The target is UPF0235 protein SLG_03290, from Alphaproteobacteria.

Target sequence: MPVRRDGADLMLAVRLTPRAARERIGSTFADAHGQRWLQVSVTAPPDKGRANAALIALLARRLRLPQSSILLETGDTNRLKRLRLTGADPGAEESLRDIAGQERSTA

Starting antibody Fv, numbered sequentially along each chain: VH: QVQLVQSGAEVKKPGASVKVSCKAFGYTFTSYLIHWVRQAPGQGLEWVGWIVADNGNTNYAQKFQGRVTMTRDTSISTAYMELSRLRSDDTAVYYCARAKISTLFFDIWGQGTMVTVSS VL: DIQMTQSPSSVSASVGDRVTIACRASESISSNLNWYQQRPGKAPQLLIYAASNLESGVPSRFSGSGSGTDFTLTINSLQPEDFATYYCQQTYKAPRTFGGGTKLEIK

Modelled complex:
Amino acid sequence: MPVRRDGADLMLAVRLTPRAARERIGSTFADAHGQRWLQVSVTAPPDKGRANAALIALLARRLRLPQSSILLETGDTNRLKRLRLTGADPGAEESLRDIAGQERSTA
Amino acid sequence: QVQLVQSGAEVKKPGASVKVSCKAFGYTFTSYLIHWVRQAPGQGLEWVGWIVADNGNTNYAQKFQGRVTMTRDTSISTAYMELSRLRSDDTAVYYCARAKISTLFFDIWGQGTMVTVSS
Amino acid sequence: DIQMTQSPSSVSASVGDRVTIACRASESISSNLNWYQQRPGKAPQLLIYAASNLESGVPSRFSGSGSGTDFTLTINSLQPEDFATYYCQQTYKAPRTFGGGTKLEIK
């Protein structure tokens, strides 16, 4: 699970693909160290934090959260990023875990 | 002009508290985080914590947990840092600095507030 | 916590010289490193983000390089206004830690 509770906040591990053909939230994978990452694609380029901003906007829209509640914690220029969802209530946590645990249909 | 303007220097005794203000000008205050960083005389930079200006959510360095409180007032575009149970090694210049929620650098810094803790 | 070690702690150089300042991370941080300049009595100012990207308004005589654990800030053709202390900061892993600083004195 790429989602972890940290007090009142949630931490989300993401592998971001910038300059993709379309925005999408993909499947979760495990790296060589057992850390799990949610794959996300955005159309924005990576420079000047634009891909990071697009990632935050996509997640905020999907989770029905204000963008200001989702912030980049690590991985400014790295495709492997950690986001903090500040003040995330149990409902937001359930929604995020559902997204991170679901397999994507190929339809 | 984008800037952060901090409150003036403070002299405090050990055991007291101090509250430093950081007022934002020239940008949308609620679109950014405010970080607090301190610098003891002749020393390097030490991160204290951050506050999300929009919703008030905070994160503090473990060293300061239980002694620091960060707040803000969005109606006057101002962030605050309060440090309690002061001791002499809290003597430092305290800076506020802004960051976007989507980046990991501090692009605008306040001028700093000297807090001196002496008996 | 990731330890950031800067060297040298201080350096004296003449106007027109080329100066290189080193920053070493205790573990790989990819390119997640910022450089700040702090002139005497002033707040720090961002020079370089993500190891090599110059912030807007920073003179082209400044450059950053490195990846992994070893990073450098280079100042070509030193100017009198470059008299300052320089700090690196890693942004790879929380807490975001600073190097101890390098004081540049111009003779």

All structures and changes in binding described here are computed predictions, not measurements.

Trial 1. In which direction, if any, does heavy I101→P move binding to the target?

Result: Predicted binding improves greatly, and this variant becomes the parent sequence. In CDR-H3, heavy I101 lies against target I56, Q67 and L71 and shares a backbone hydrogen bond with L72, in a target strand. Proline keeps only the L71 contact and that bond, while light N32 gains a hydrogen bond to target T77 and light Y49 meets target K48. Proline restricts the backbone, so it may hold the loop in a shape that suits the strand.

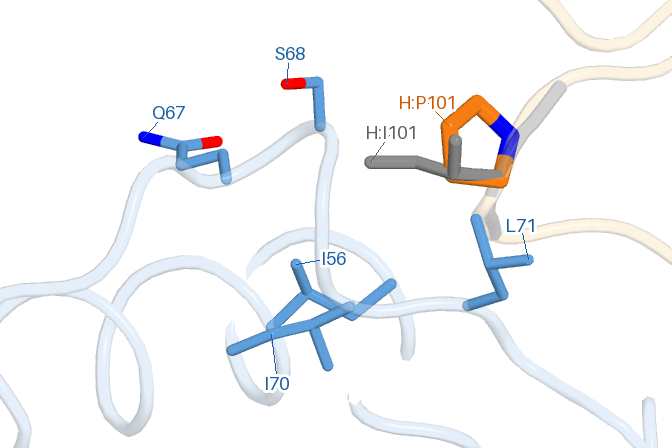
Heavy I101→P, with the old side chain in gray, the new one in orange, and target I56, Q67, S68, I70 and L71 in blue. The close-ups each come from a single predicted structure, whose polar contacts are dashed; the discussion ignores those that don't recur across predictions.

Trial 2. What happens to binding in the heavy S102→I variant?

Result: It is predicted to fall sharply. Heavy S102 rests against N52 and A53 in a target helix, and its backbone hydrogen-bonds to N52. The isoleucine variant cannot be placed reliably on the target, so its contacts are unknown. A bulky, branched side chain may simply not fit beside the helix.

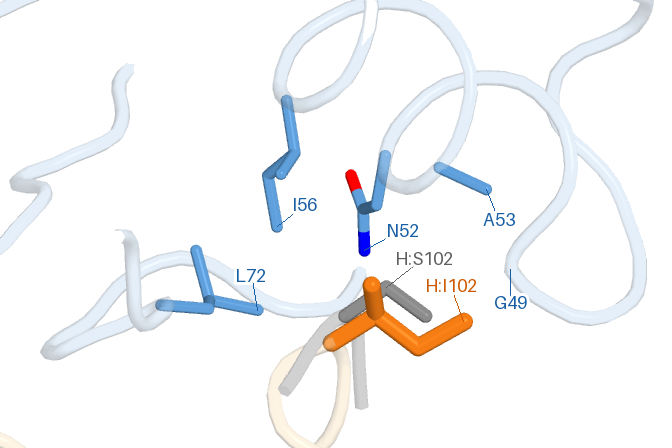
Heavy S102→I beside target G49, N52, A53, I56 and L72.

Trial 3. In the model, does heavy V52→A/S102→F tighten or loosen the complex?

Result: It loosens the modelled complex greatly. In the parent sequence, heavy V52 touches target L71 and heavy S102 meets the helix, but the variant has no dependable bound structure. Alanine could leave a gap and phenylalanine could crowd the helix, although this trial cannot separate their effects.

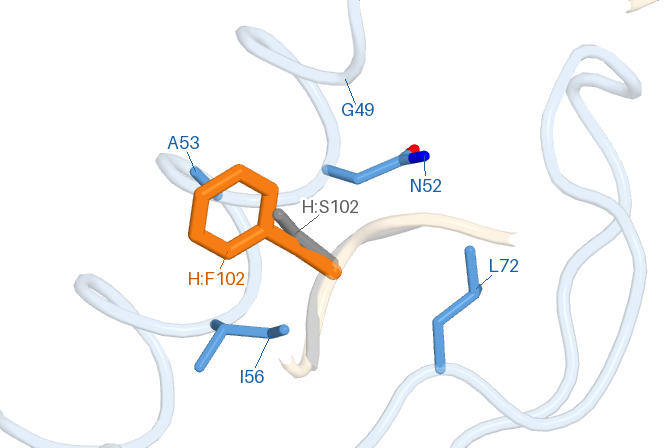
Heavy S102→F, laid onto the parent's pose, near target G49, N52, A53, I56 and L72.

Trial 4. Should we expect light N32→R to leave binding intact, or change it?

Result: Expect a large change for the worse. Light N32, in CDR-L1, hydrogen-bonds to the backbone of target D76 and T77 and to the T77 side chain. Arginine might seem a natural partner for the acidic D76, yet the model finds no convincing arrangement for it. Its long, positive side chain may be unsuited to bonding with this loop at close range.

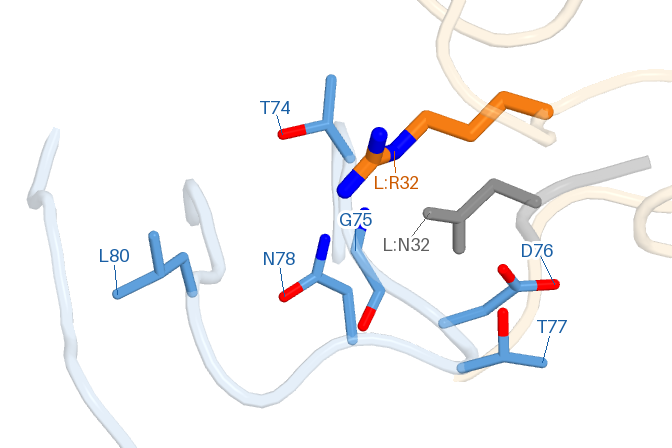
Light N32→R with target T74, G75, D76, T77, N78 and L80.

Trial 5. Which way, if at all, does binding shift with light S30→T?

Result: Predicted binding shows no clear shift, so the parent sequence stays. Serine and threonine both only graze target N78. The mutation keeps a hydroxyl and adds a methyl at the rim of the interface, where there seems to be little to gain or disturb.

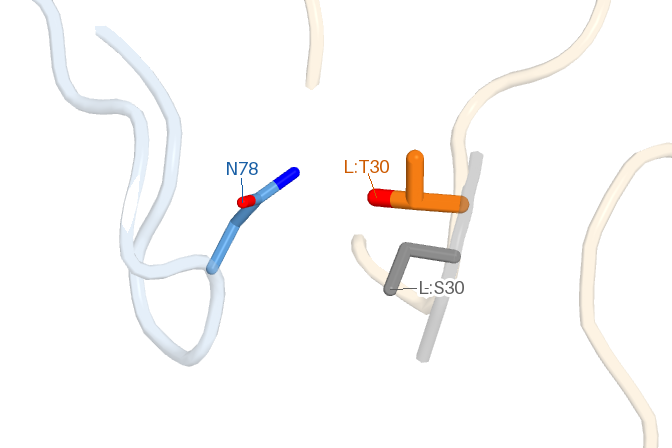
Light S30→T near target N78.

Trial 6. What becomes of binding with heavy W50→Y/light Y49→K?

Result: It is predicted to stay about level, and neither mutation is kept. Heavy W50 covers target L71 and R84, whereas the smaller tyrosine reaches only L71. Light Y49, a framework residue, leans on target K48, but lysine finds no lasting partner.

Heavy P101 gains contact with target S68, while the hydrogen bonds from heavy N57 to target T86 and heavy S102 to target N52 disappear, as does the contact of light A50 with target T77. The contacts do not explain why these losses cost so little.

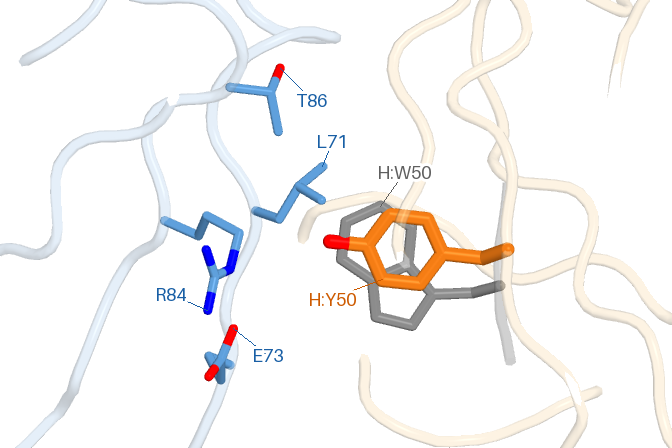
Heavy W50→Y with target L71, E73, R84 and T86.

Trial 7. Does light A94→K make the modelled complex tighter or looser?

Result: Neither; computed binding is about the same, and alanine stays. Light A94 touches target E73, but lysine forms no salt bridge with that glutamate, nor any other persistent contact. New hydrogen bonds join light S30 to target N78 and light N32 to the backbone of target G75. They may offset those lost between heavy N57 and target T86 and between light N32 and target D76 and T77.

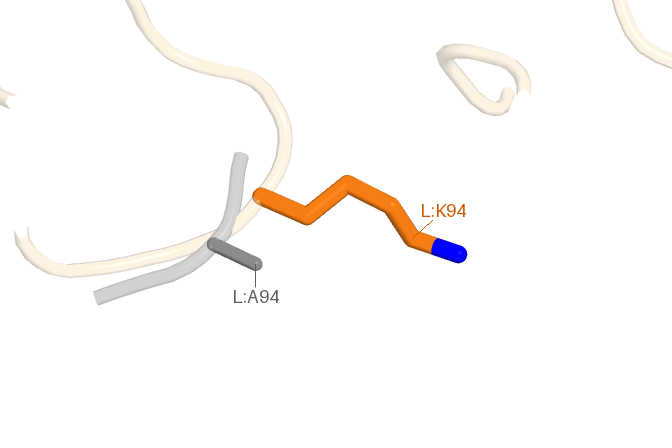
Light A94→K, with the parent laid onto the new pose and no target residue close enough to draw.

Trial 8. Is heavy L104→V likely to preserve binding or alter it?

Result: It alters predicted binding, much for the worse. Heavy L104 spans L72, E73 and T74 on the target strand and D76 in the following loop. Valine, a carbon shorter, holds only L72 and D76, and a salt bridge between light E55 and target K48 is also lost. Heavy V52 gains contact with target T86 and light R96 bonds to the backbone of target L72, but these apparently cannot replace leucine's coverage.

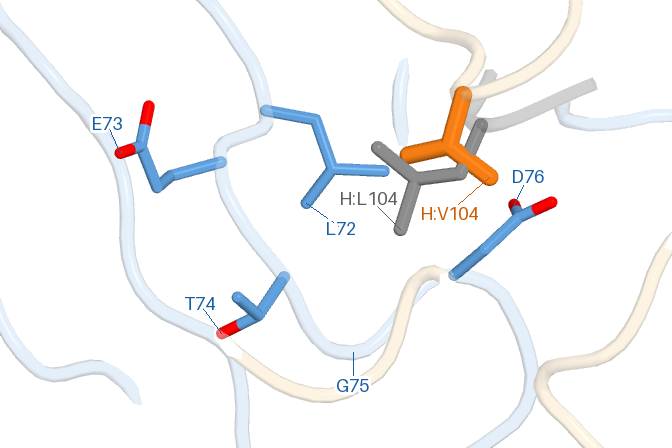
Heavy L104→V against target L72, E73, T74, G75 and D76.

Trial 9. For heavy P101→F/L104→K, what is the direction of any change in binding?

Result: Predicted binding deteriorates severely. In the parent sequence, these two residues grip the target strand from L71 to T74, along with D76. No trustworthy placement emerges for the variant. Losing proline's rigidity or putting a charge in leucine's place could each be harmful, so neither can be singled out.

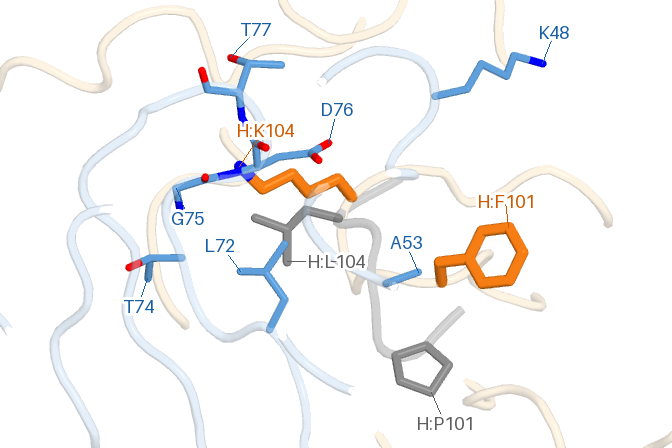
Heavy P101→F/L104→K, laid onto the parent's pose, with target residues including K48, A53, L72, T74 and D76.

Trial 10. How does binding respond to heavy N57→M?

Result: It is predicted to rise, and heavy M57 joins P101 in the parent sequence. In CDR-H2, heavy N57 touches and hydrogen-bonds to target T86. Methionine gives up the bond but lies across both target T86 and G87. Elsewhere, light Y49 and E55 lose their contacts with target K48. A flexible, nonpolar side chain may suit this strand end better than a polar one, whose hydrogen bond must compete with water.

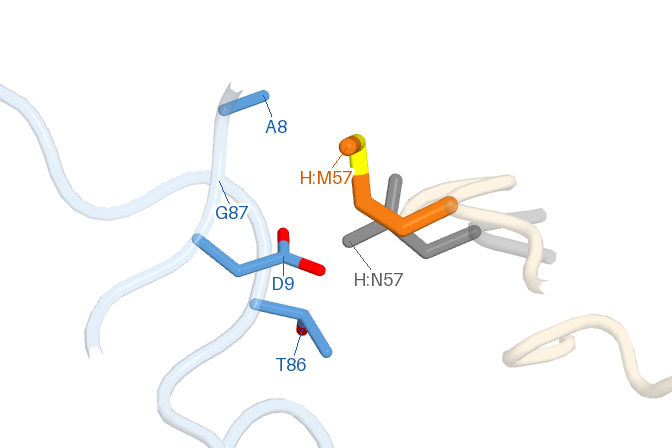
Heavy N57→M near target A8, D9, T86 and G87.

Trial 11. Does the computed complex tighten or loosen with heavy L104→Y?

Result: It loosens markedly in the model. Of leucine's contacts with target L72, E73, T74 and D76, tyrosine retains only L72. Heavy P101 now touches target S68 and light R96 bonds to the backbone of target E73, without making up the difference. Since both smaller valine and larger tyrosine lose coverage, the site appears to select for shape.

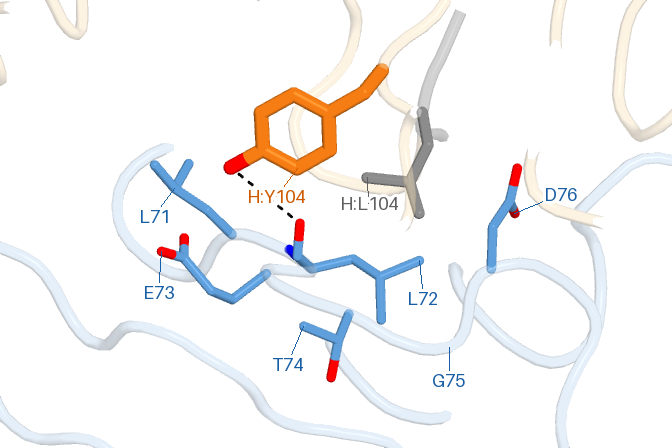
Heavy L104→Y alongside target L71 through D76.

Trial 12. Would you expect heavy L33→V to change binding or leave it intact?

Result: Expect it to remain essentially intact; the mutation is not carried forward. Both leucine and valine at this CDR-H1 position sit against target L71. The same shortening that is costly at heavy position 104 is tolerated here, probably because the contact survives.

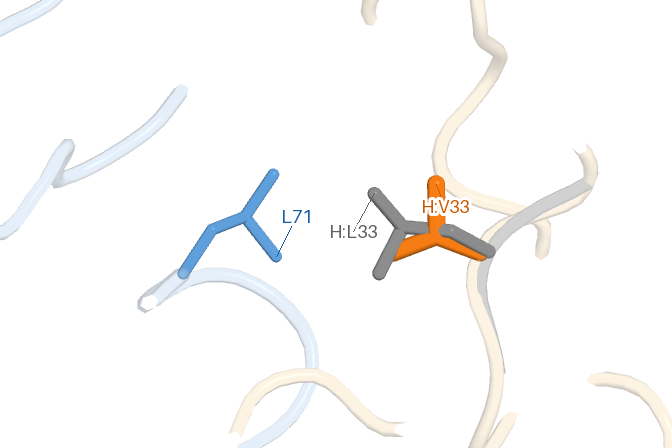
Heavy L33→V next to target L71.

Trial 13. In which direction, if either, does heavy P101→S take binding?

Result: Predicted binding declines. Serine keeps the contact with target L71 and the backbone bond with L72, touches S68, and adds hydrogen bonds to the backbone of Q67 and I70. Nearby, the heavy T30 backbone bonds to target S68, heavy D54 leaves S68 for target P66, and heavy S102 loses its bond to target N52. The new hydrogen bonds bring no net benefit, which supports the idea that proline helps by shaping the loop.

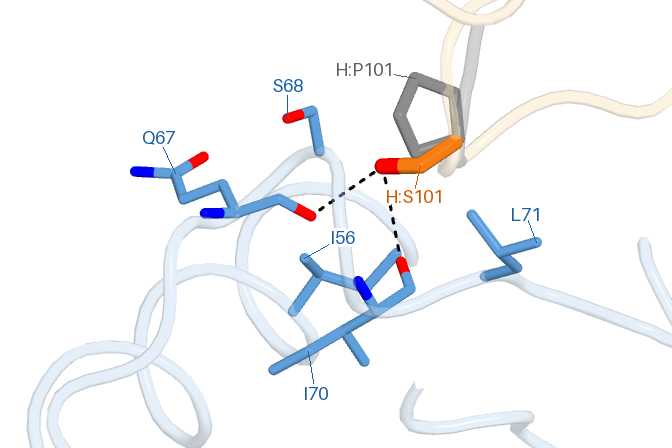
Heavy P101→S with target I56, Q67, S68, I70 and L71.

Trial 14. What does heavy S102→T do to binding?

Result: Binding is predicted to go down. Threonine preserves serine's contacts with target N52 and A53 and the backbone hydrogen bond to N52, and heavy L104 even gains target G75. The contacts alone do not account for the decline. Crowding by the added methyl is plausible, given the larger penalty for isoleucine.

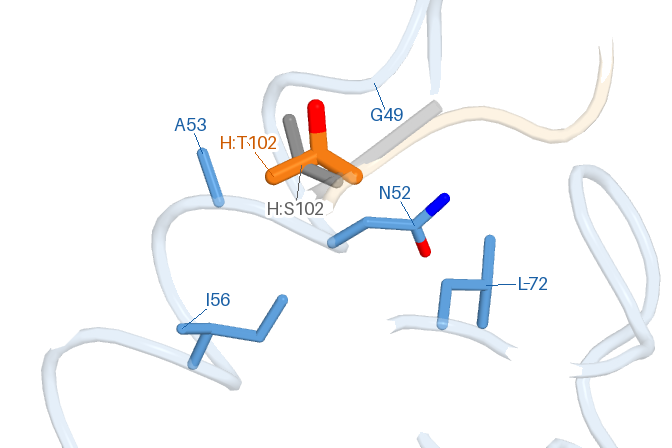
Heavy S102→T beside target G49, N52, A53, I56 and L72.

Trial 15. In the model, is the complex tighter or looser with heavy L104→I?

Result: The modelled complex is looser. Like valine, isoleucine keeps target L72 and D76 but lets go of E73 and T74. This comes despite a new contact between heavy P101 and target S68, and new hydrogen bonds from light S30 to target N78 and light R96 to the backbone of target E73. Isoleucine matches leucine in size but branches closer to the backbone, suggesting that the position of the branch matters.

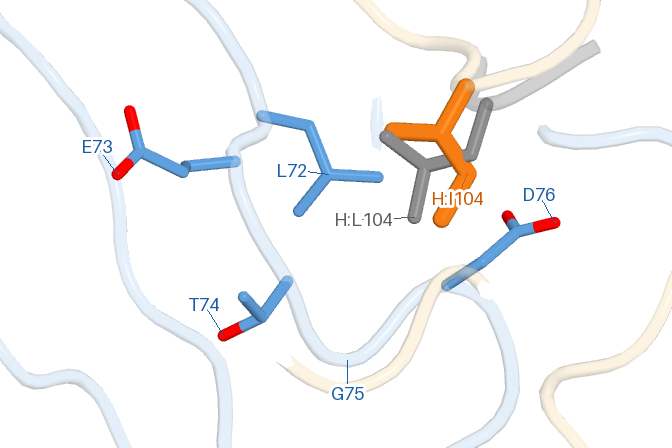
Heavy L104→I against target L72, E73, T74, G75 and D76.

Trial 16. Should we expect binding to hold steady or change with heavy T103→R/light N32→E?

Result: Expect a change for the better, and both mutations enter the parent sequence. Heavy T103 only brushes target L72, whereas arginine forms a salt bridge with target D76, hydrogen-bonds to the K48 backbone and rests on G49. Light N32 bonds to the backbone of target D76; glutamate does too, while adding a bond to the N78 backbone and contact with G75. Both longer side chains seem to engage the target's loops more fully, but neither is tested alone, so the credit belongs to the pair.

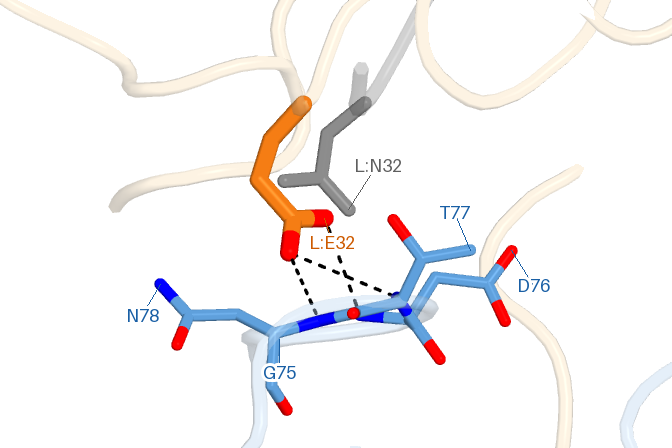
Light N32→E with target G75, D76, T77 and N78.

The best design overall combines heavy I101→P/N57→M/T103→R with light N32→E, and is predicted to bind far better than the start, with a confidently modelled interface.

Final sequence: VH: QVQLVQSGAEVKKPGASVKVSCKAFGYTFTSYLIHWVRQAPGQGLEWVGWIVADNGMTNYAQKFQGRVTMTRDTSISTAYMELSRLRSDDTAVYYCARAKPSRLFFDIWGQGTMVTVSS VL: DIQMTQSPSSVSASVGDRVTIACRASESISSELNWYQQRPGKAPQLLIYAASNLESGVPSRFSGSGSGTDFTLTINSLQPEDFATYYCQQTYKAPRTFGGGTKLEIK

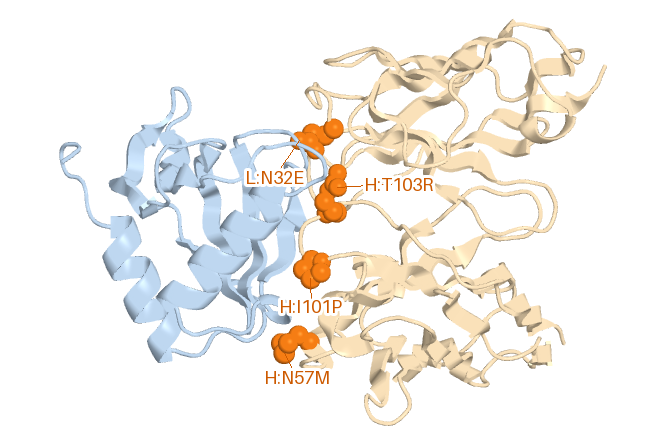
The whole final complex, with the target in pale blue, the binder in pale orange, and side chains that differ from the start as orange spheres.

The predictions favor a binder whose CDR-H3 fits closely along the target strand from L71 to T74. Proline is the preferred residue at heavy 101, where the backbone bonds to target L72. Heavy 102 does best as a small serine against the helix at target N52 and A53, and heavy 104 as leucine, which reaches target E73 and T74 where valine, isoleucine and tyrosine do not.

Around this core, the predictions favor nonpolar cover for target L71 from heavy L33, W50 and V52, and methionine at heavy 57 over target T86 and G87. Heavy D54 and N55 add hydrogen bonds to target S68 and T86, respectively. The target's loops suit long, charged partners, supported here as a pair: arginine at heavy 103 for the charge of target D76, and glutamate at light 32 for the backbone of target D76 and N78.

There appears to be some latitude at heavy 33 and light 30 and 94, and for heavy W50→Y together with light Y49→K. The predictions argue against extra bulk at heavy 102, replacing heavy P101 or L104, and arginine at light 32. They also caution against judging a mutation by its added hydrogen bonds alone, since the shape of CDR-H3 seems to matter more.